# Reshaping a nanobody's interface with a receiver domain

The target was a response regulator receiver domain-containing protein from *Terriglobus*.

Target sequence: MTRQRILIAEDYVRLAEAFRKLLEPEFEVLGIVSDGRTLLREAMLLRPDLITLDLSMPSFEVNEARRQLAEFAPHTKLLIVTMNEDPEIAASALSGWAHGYVLKKSASSELVHAVREVLAGRQYMTPRLVR

Starting nanobody, numbered sequentially along the chain: EVQLVESGGGVVQPGGSLRLSCVASRITLSDRMMAWYRQTPGNQRDWLATILDDGIAPYADSVKGRFTVSRDNAKNTVYLQMNSLRPEDTALYYCRDMDSGYWGQGTLVTVSS

This is the structural model for those sequences.
Amino acid sequence: MTRQRILIAEDYVRLAEAFRKLLEPEFEVLGIVSDGRTLLREAMLLRPDLITLDLSMPSFEVNEARRQLAEFAPHTKLLIVTMNEDPEIAASALSGWAHGYVLKKSASSELVHAVREVLAGRQYMTPRLVR
Amino acid sequence: EVQLVESGGGVVQPGGSLRLSCVASRITLSDRMMAWYRQTPGNQRDWLATILDDGIAPYADSVKGRFTVSRDNAKNTVYLQMNSLRPEDTALYYCRDMDSGYWGQGTLVTVSS
Repeated sequence: MTRQRILIAEDYVRLAEAFRKLLEPEFEVLGIVSDGRTLLREAMLLRPDLITLDLSMPSFEVNEARRQLAEFAPHTKLLIVTMNEDPEIAASALSGWAHGYVLKKSASSELVHAVREVLAGRQYMTPRLVR
Repeated sequence: EVQLVESGGGVVQPGGSLRLSCVASRITLSDRMMAWYRQTPGNQRDWLATILDDGIAPYADSVKGRFTVSRDNAKNTVYLQMNSLRPEDTALYYCRDMDSGYWGQGTLVTVSS
């Protein structure tokens, strides 16, 4: 069985590289994308199993890109990795379109486990957000 | 506002071919990611193929090798050449400008004997 294939969507380069280093021992990291148009393009070409997605303040391009992604790649898993600690935002995303929600401050300890859980078909949320 | 108009749908026998067209107004297609989708009754629209801004064209597995997407910039038109058509290809076919998210109205393809 080949390694599962991860695409990282993060516009802060040093953080994206840190995520790559955390994931590469176990997963094939296909690349890093930093905007919604490039996310759509690379997701169609590379067909990742999972995308880690930074949900900073919503931008038009990122929100449109994720809606379109759900249409052409409905089997690709989406794991949010974000600074936003609002449990209502986390719950809303997980009830609708995302498969995991990880806080950036917890990523060094949680990211690999969260990716495993989501790829196994389970939902993951950073524990301190669970109510 | 972007307008996309599909044409070229019709009735064809299994094994036959059709070429669909998508003509745009109010935008120039040459640098856009343009996609084809199809929809059967009661189902979501299924992505088929996209022609990217550099001319590379990813395809869904269900149509790869049978369908070809192309672009004619002089006519501001994107095409879907459909070969080796099967009854399960019967659907309403839509083009979409992925950069704006806008859809065309669709053109019906029926594959039956």

All structures and binding outcomes here were predicted by a model that scored the interface, and none was measured.

## The loops facing the target's arginines

The first candidate made the changes Asp31Leu/Arg32Lys/Ile56Leu in the nanobody. Asp31 had a backbone hydrogen bond to target Arg37, while Arg32 and Ile56 only grazed target Arg37 and Leu45, respectively. The combination was predicted to impair binding. Leu31 kept the hydrogen bond and the other two positions remained peripheral, so the contacts offered no clear explanation.

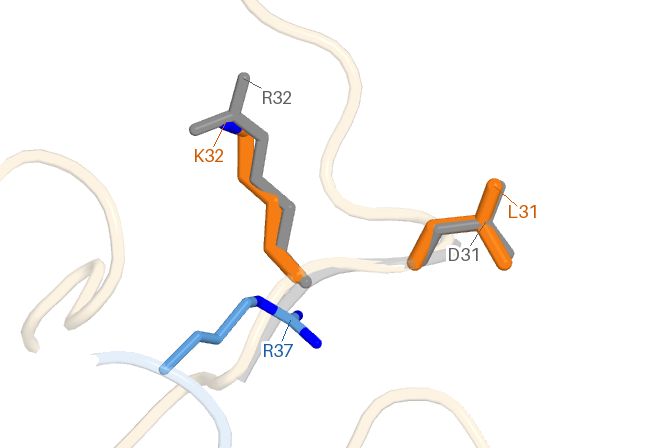
Asp31Leu/Arg32Lys beside target Arg37, with old side chains in gray, new ones in orange and target residues in blue. Only one of the repeated predictions is pictured each time, with dashes for its possible hydrogen bonds; the discussion ignores those that don't recur across predictions.

Met33Trp/Leu52Phe replaced a methionine lying against target Arg37, Leu40 and Arg41, and a leucine against target Arg41 and Leu45. It was about level by the score, so the starting design remained the running best. The rings kept those contacts and Phe52 added target Met44, but the loss of salt bridges from binder Asp53 to target Arg41 and binder Arg96 to target Glu64 may have offset this.

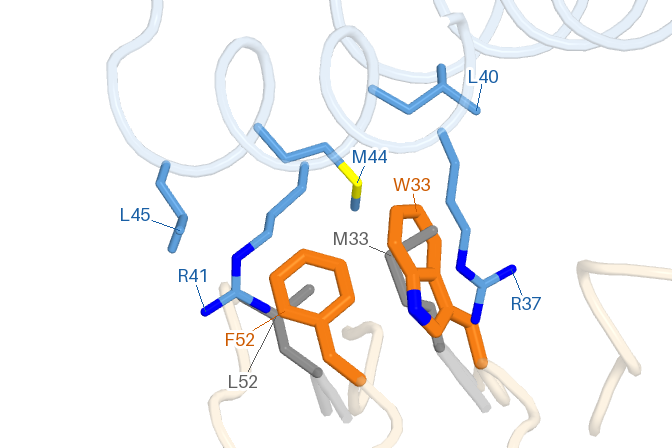
Met33Trp/Leu52Phe with target Arg37, Leu40, Arg41, Met44 and Leu45.

Asp53Glu/Asp99Asn altered two acids that formed salt bridges with target Arg37, with Asp53 also reaching target Arg41. The pair was computed to be unfavorable. Glu53 bridged only to Arg41 and neutral Asn99 scarcely reached Arg37, suggesting that Arg37 needed a negatively charged partner.

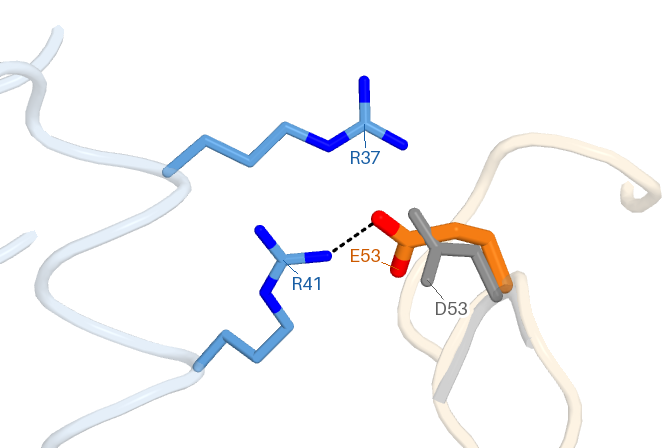
Asp53Glu with target Arg37 and Arg41.

In Leu52Val/Arg96His, the leucine had touched target Arg41 and Leu45, and the arginine had paired with target Glu64 and Glu71 while resting on Gln68. This candidate was far inferior by the score. The model could not place it reliably; reduced packing and lost positive charge were both plausible causes.

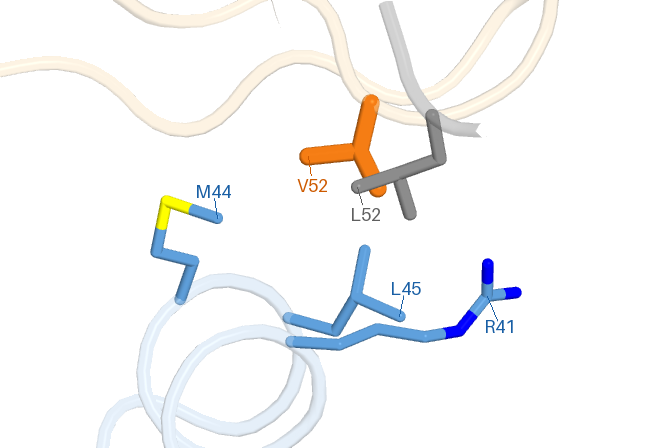
Leu52Val with target Arg41, Met44 and Leu45.

Met33Trp/Leu52Phe/Asp53Glu revisited the two residues lying along the target helix from Arg37 to Leu45, plus the aspartate bridging its arginines. It was predicted to improve binding and became the running best. The rings packed as in their earlier pairing, Glu53 bridged to target Arg37, and binder Ile56 settled against target Leu45. Since the rings alone had been neutral, Asp53Glu made the difference in this setting, perhaps because a longer acid suited bulkier neighbors.

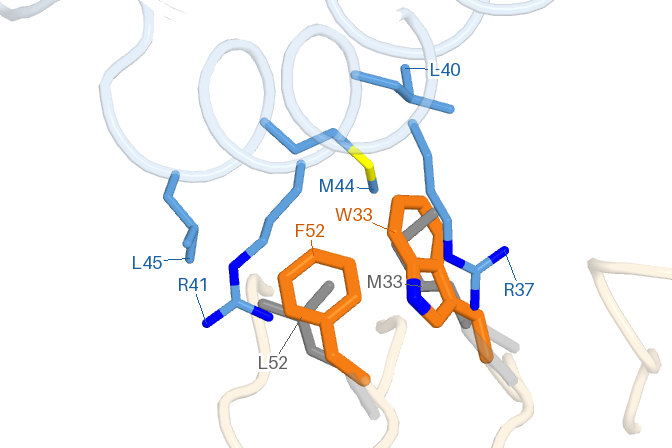
Met33Trp/Leu52Phe against target Arg37, Leu40, Arg41, Met44 and Leu45.

## The surface around target Met44 and Phe72

Next came Arg32Lys/Pro58Phe/Asp99Leu. Arg32 had brushed target Arg37, Pro58 had rested on target Met44 and Leu45, and Asp99 had paired with Arg37. By the score, the result was inferior. Phe58 reached the same partners as proline, but the Asp99 salt bridge disappeared and binder Trp47 and Ile56 lost packing, any of which could have contributed.

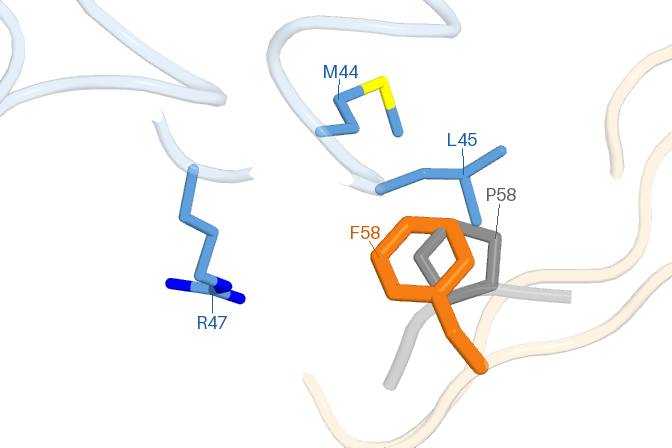
Pro58Phe with target Met44, Leu45 and Arg47.

Arg32Asp/Thr50Ile changed the arginine skimming target Arg37 and a threonine touching target Met44. Computed to be favorable, both changes were carried forward. Asp32 made no lasting contact, while Ile50 reached target Phe72 as well as Met44. A nonpolar side chain probably suited these hydrophobic partners, although the charge reversal near Arg37 may also have helped.

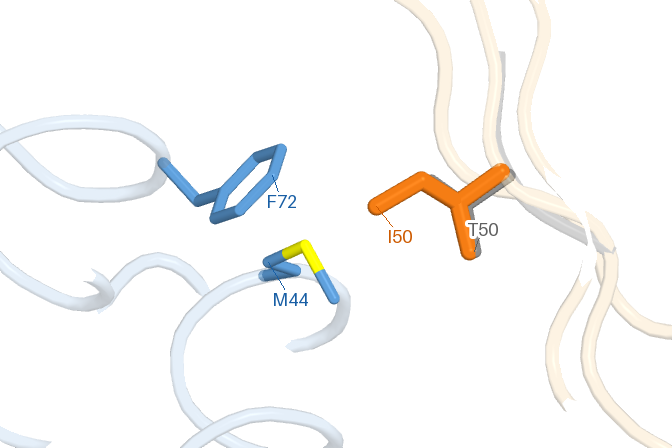
Thr50Ile with target Met44 and Phe72.

Ile50Lys then exchanged the isoleucine that lay against target Met44 and Phe72. Binding was predicted to be severely impaired. No dependable bound arrangement emerged, probably because burying a charge against hydrophobic residues carries a large cost in lost hydration.

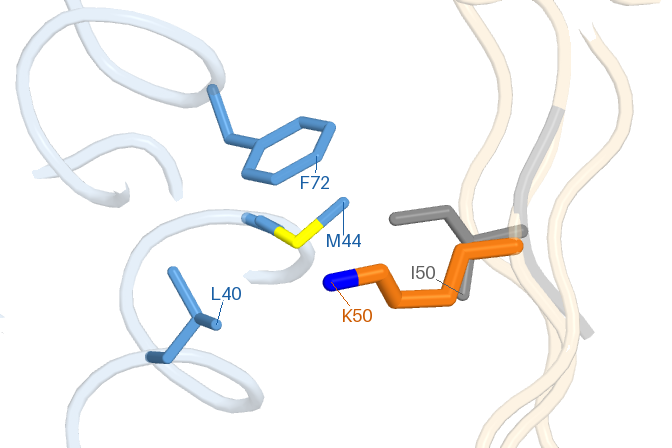
Ile50Lys with target Leu40, Met44 and Phe72.

Phe52Thr/Tyr59Glu/Met98Ser involved a ring covering target Arg41, Met44 and Leu45, a tyrosine with a backbone hydrogen bond to target Arg47, and a methionine on target Phe72. The set was computed to be strongly unfavorable. Its position on the target was uncertain. Shrinking two hydrophobic side chains to small polar ones was a likely cause, but no single change could be blamed.

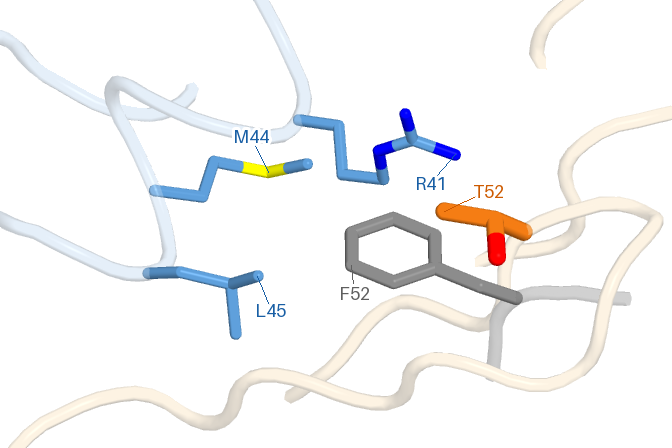
Phe52Thr with target Arg41, Met44 and Leu45.

Ile50Val removed one carbon from the side chain touching target Met44 and Phe72. This candidate was superior by the score and took over as the running best. Val50 kept both partners, so the contacts did not explain the gain; the smaller group may simply have fitted more easily.

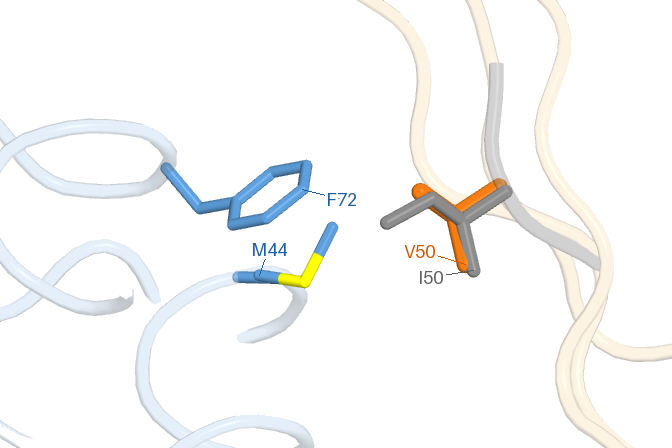
Ile50Val with target Met44 and Phe72.

## Along the target helix from Arg37 to Leu45

Asp54Tyr replaced an acid paired with target Arg41. The change was predicted to impair binding greatly. Tyr54 found no stable partner, and although binder Glu53 picked up a salt bridge to Arg41, it apparently could not substitute for the original.

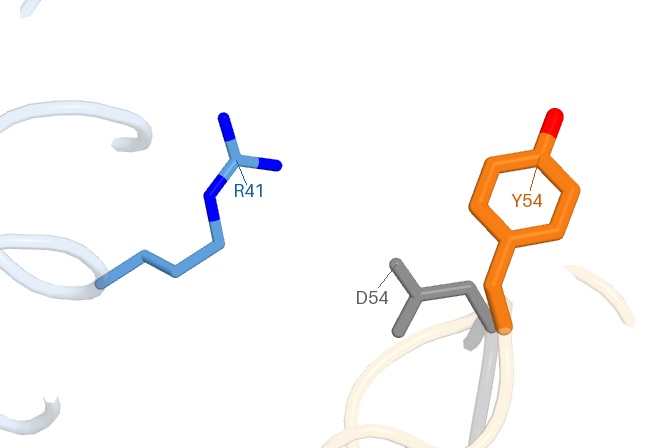
Asp54Tyr with target Arg41.

In Trp33Tyr/Pro58Phe, the tryptophan had covered target Arg37, Leu40 and Arg41, and the proline target Met44 and Leu45. The score marked this candidate as far inferior. The model settled on no reliable complex. A smaller ring at 33 or a bulkier residue at 58 might have disturbed the fit.

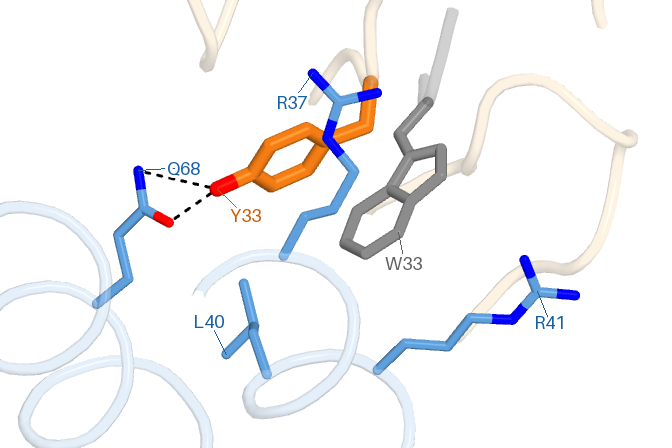
Trp33Tyr with target Arg37, Leu40, Arg41 and Gln68.

Val50Ser returned to the residue resting on target Met44 and Phe72. It was computed to be unfavorable. Ser50 lost Phe72 and hardly reached Met44, probably being too small and polar for the spot. A salt bridge gained between binder Arg96 and target Glu71 did not compensate.

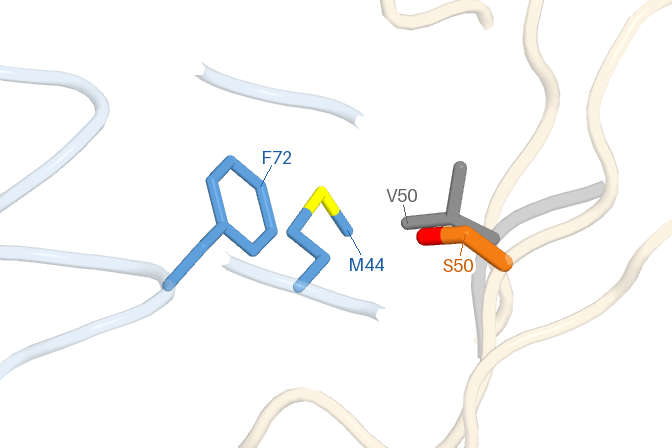
Val50Ser with target Met44 and Phe72.

Trp33Gln put an amide in place of the ring spanning target Arg37, Leu40 and Arg41. A large impairment of binding was predicted. Gln33 retained only Arg37, and binder Phe52 lost target Met44 and Leu45, suggesting that tryptophan both covered the helix and helped position its neighbor.

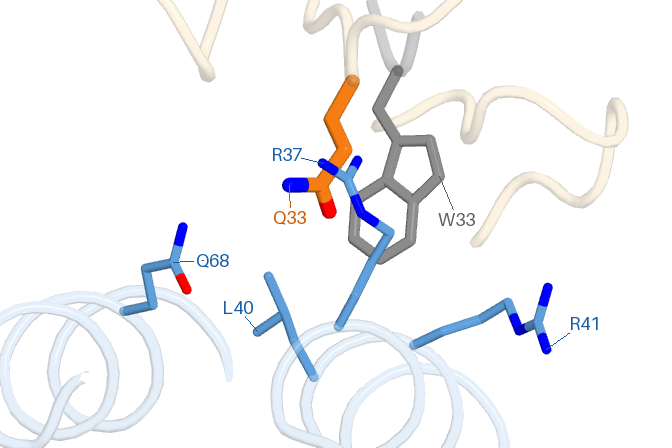
Trp33Gln with target Arg37, Leu40, Arg41 and Gln68.

Val50Trp/Phe52Tyr enlarged the valine on target Met44 and Phe72 and the phenylalanine on target Arg41, Met44 and Leu45. Together they were computed to be highly unfavorable. New contacts could not be assigned with confidence. Tryptophan may have overfilled the space at 50, though the added hydroxyl at 52 could also have interfered.

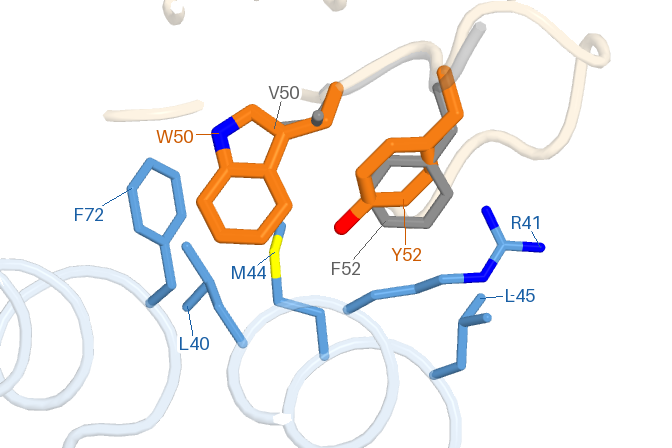
Val50Trp/Phe52Tyr laid onto the earlier design's pose, with target Leu40, Arg41, Met44, Leu45 and Phe72.

Trp33Leu/Phe52His exchanged the two rings that jointly covered target Arg37, Leu40, Arg41, Met44 and Leu45. By the score it was greatly inferior to the running best. It could not be positioned reliably, possibly because too much hydrophobic surface was gone.

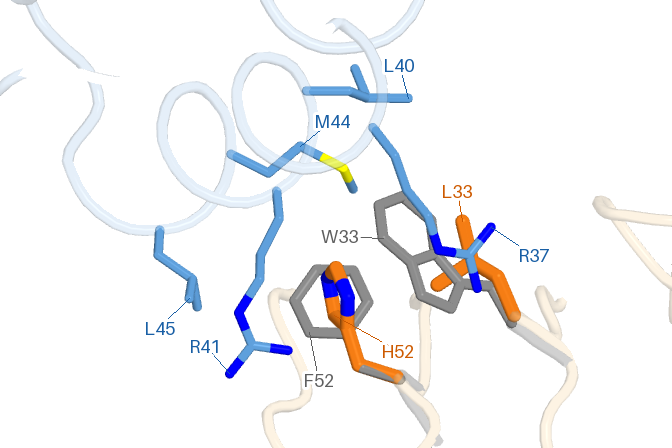
Trp33Leu/Phe52His laid onto the earlier design's pose, with target Arg37, Leu40, Arg41, Met44 and Leu45.

Trp33Met restored the starting residue where tryptophan had touched target Arg37, Leu40 and Arg41. The reversion was predicted to impair binding. Met33 held Arg37 and Leu40 but missed Arg41, while binder Phe52 gave up target Leu45 and gained Arg37 and Leu40. This again suggested that the broad indole ring supported the packing next to it.

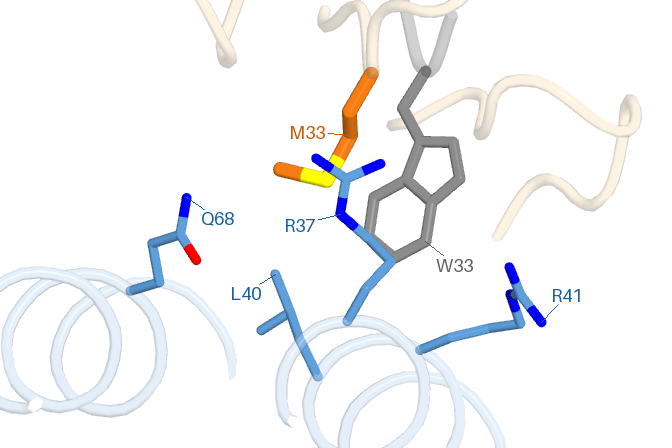
Trp33Met with target Arg37, Leu40, Arg41 and Gln68.

In Asp31Gly/Ile56Phe/Asp99Tyr, Asp31 had grazed target Arg37, Ile56 had leaned on target Leu45, and Asp99 had formed a salt bridge with Arg37. The computed effect was very unfavorable. No trustworthy placement was found. Losing the charge at 99 was a plausible contributor, as every candidate lacking it fared worse, but that position was never changed alone.

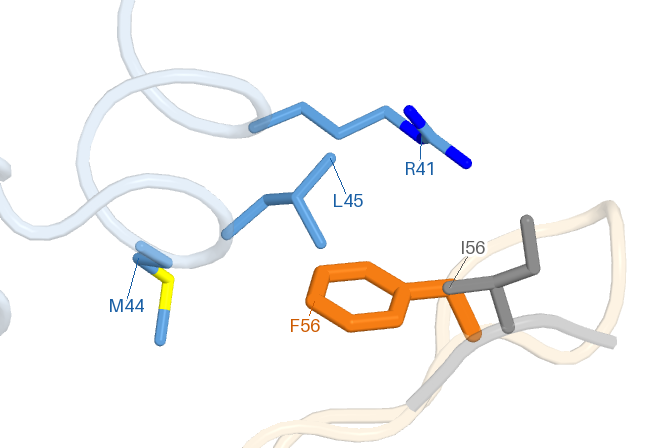
Ile56Phe with target Arg41, Met44 and Leu45.

## The interface as a whole

The best design overall carried Arg32Asp/Met33Trp/Thr50Val/Leu52Phe/Asp53Glu. It was far superior to the start by the score, and its interface was predicted with confidence.

Final sequence: EVQLVESGGGVVQPGGSLRLSCVASRITLSDDWMAWYRQTPGNQRDWLAVIFEDGIAPYADSVKGRFTVSRDNAKNTVYLQMNSLRPEDTALYYCRDMDSGYWGQGTLVTVSS

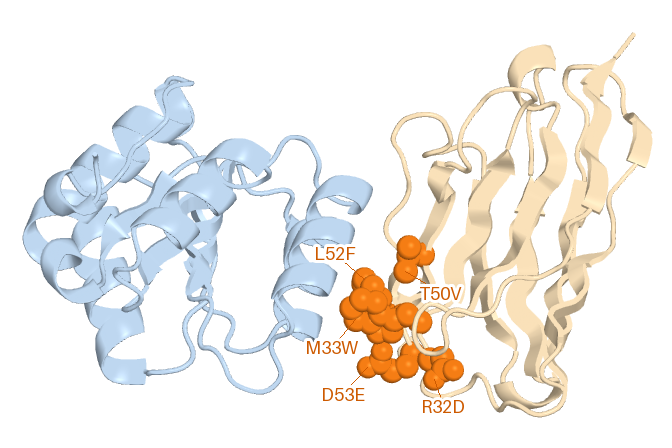
The whole final complex, with the target in pale blue, the binder in pale orange and side chains that differ from the start as orange spheres.

The predictions favored a hydrophobic center edged with acids. At binder position 33 they preferred a broad tryptophan over target Arg37, Leu40 and Arg41, alongside Phe52 over target Arg41, Met44 and Leu45. Position 50 called for a compact nonpolar side chain against target Met44 and Phe72, with valine the best of those tried. Binder Ile56, Pro58, Trp47 and Met98 completed the packing, and binder Tyr37 hydrogen-bonded to target Glu71.

At the edges, binder Asp54, Asp99 and Asp61 paired with target Arg41, Arg37 and Arg47, respectively, though only Asp54 was tested alone. Glutamate was favored at 53 alongside the two rings, despite not being among the final design's main contacts. The predictions argued against smaller residues at 33, charged or small polar ones at 50, and removing the acid at 54. Less directly, combined changes cautioned against a bulky ring at 50 or 58, smaller or more polar residues at 52, and losing the acid at 99.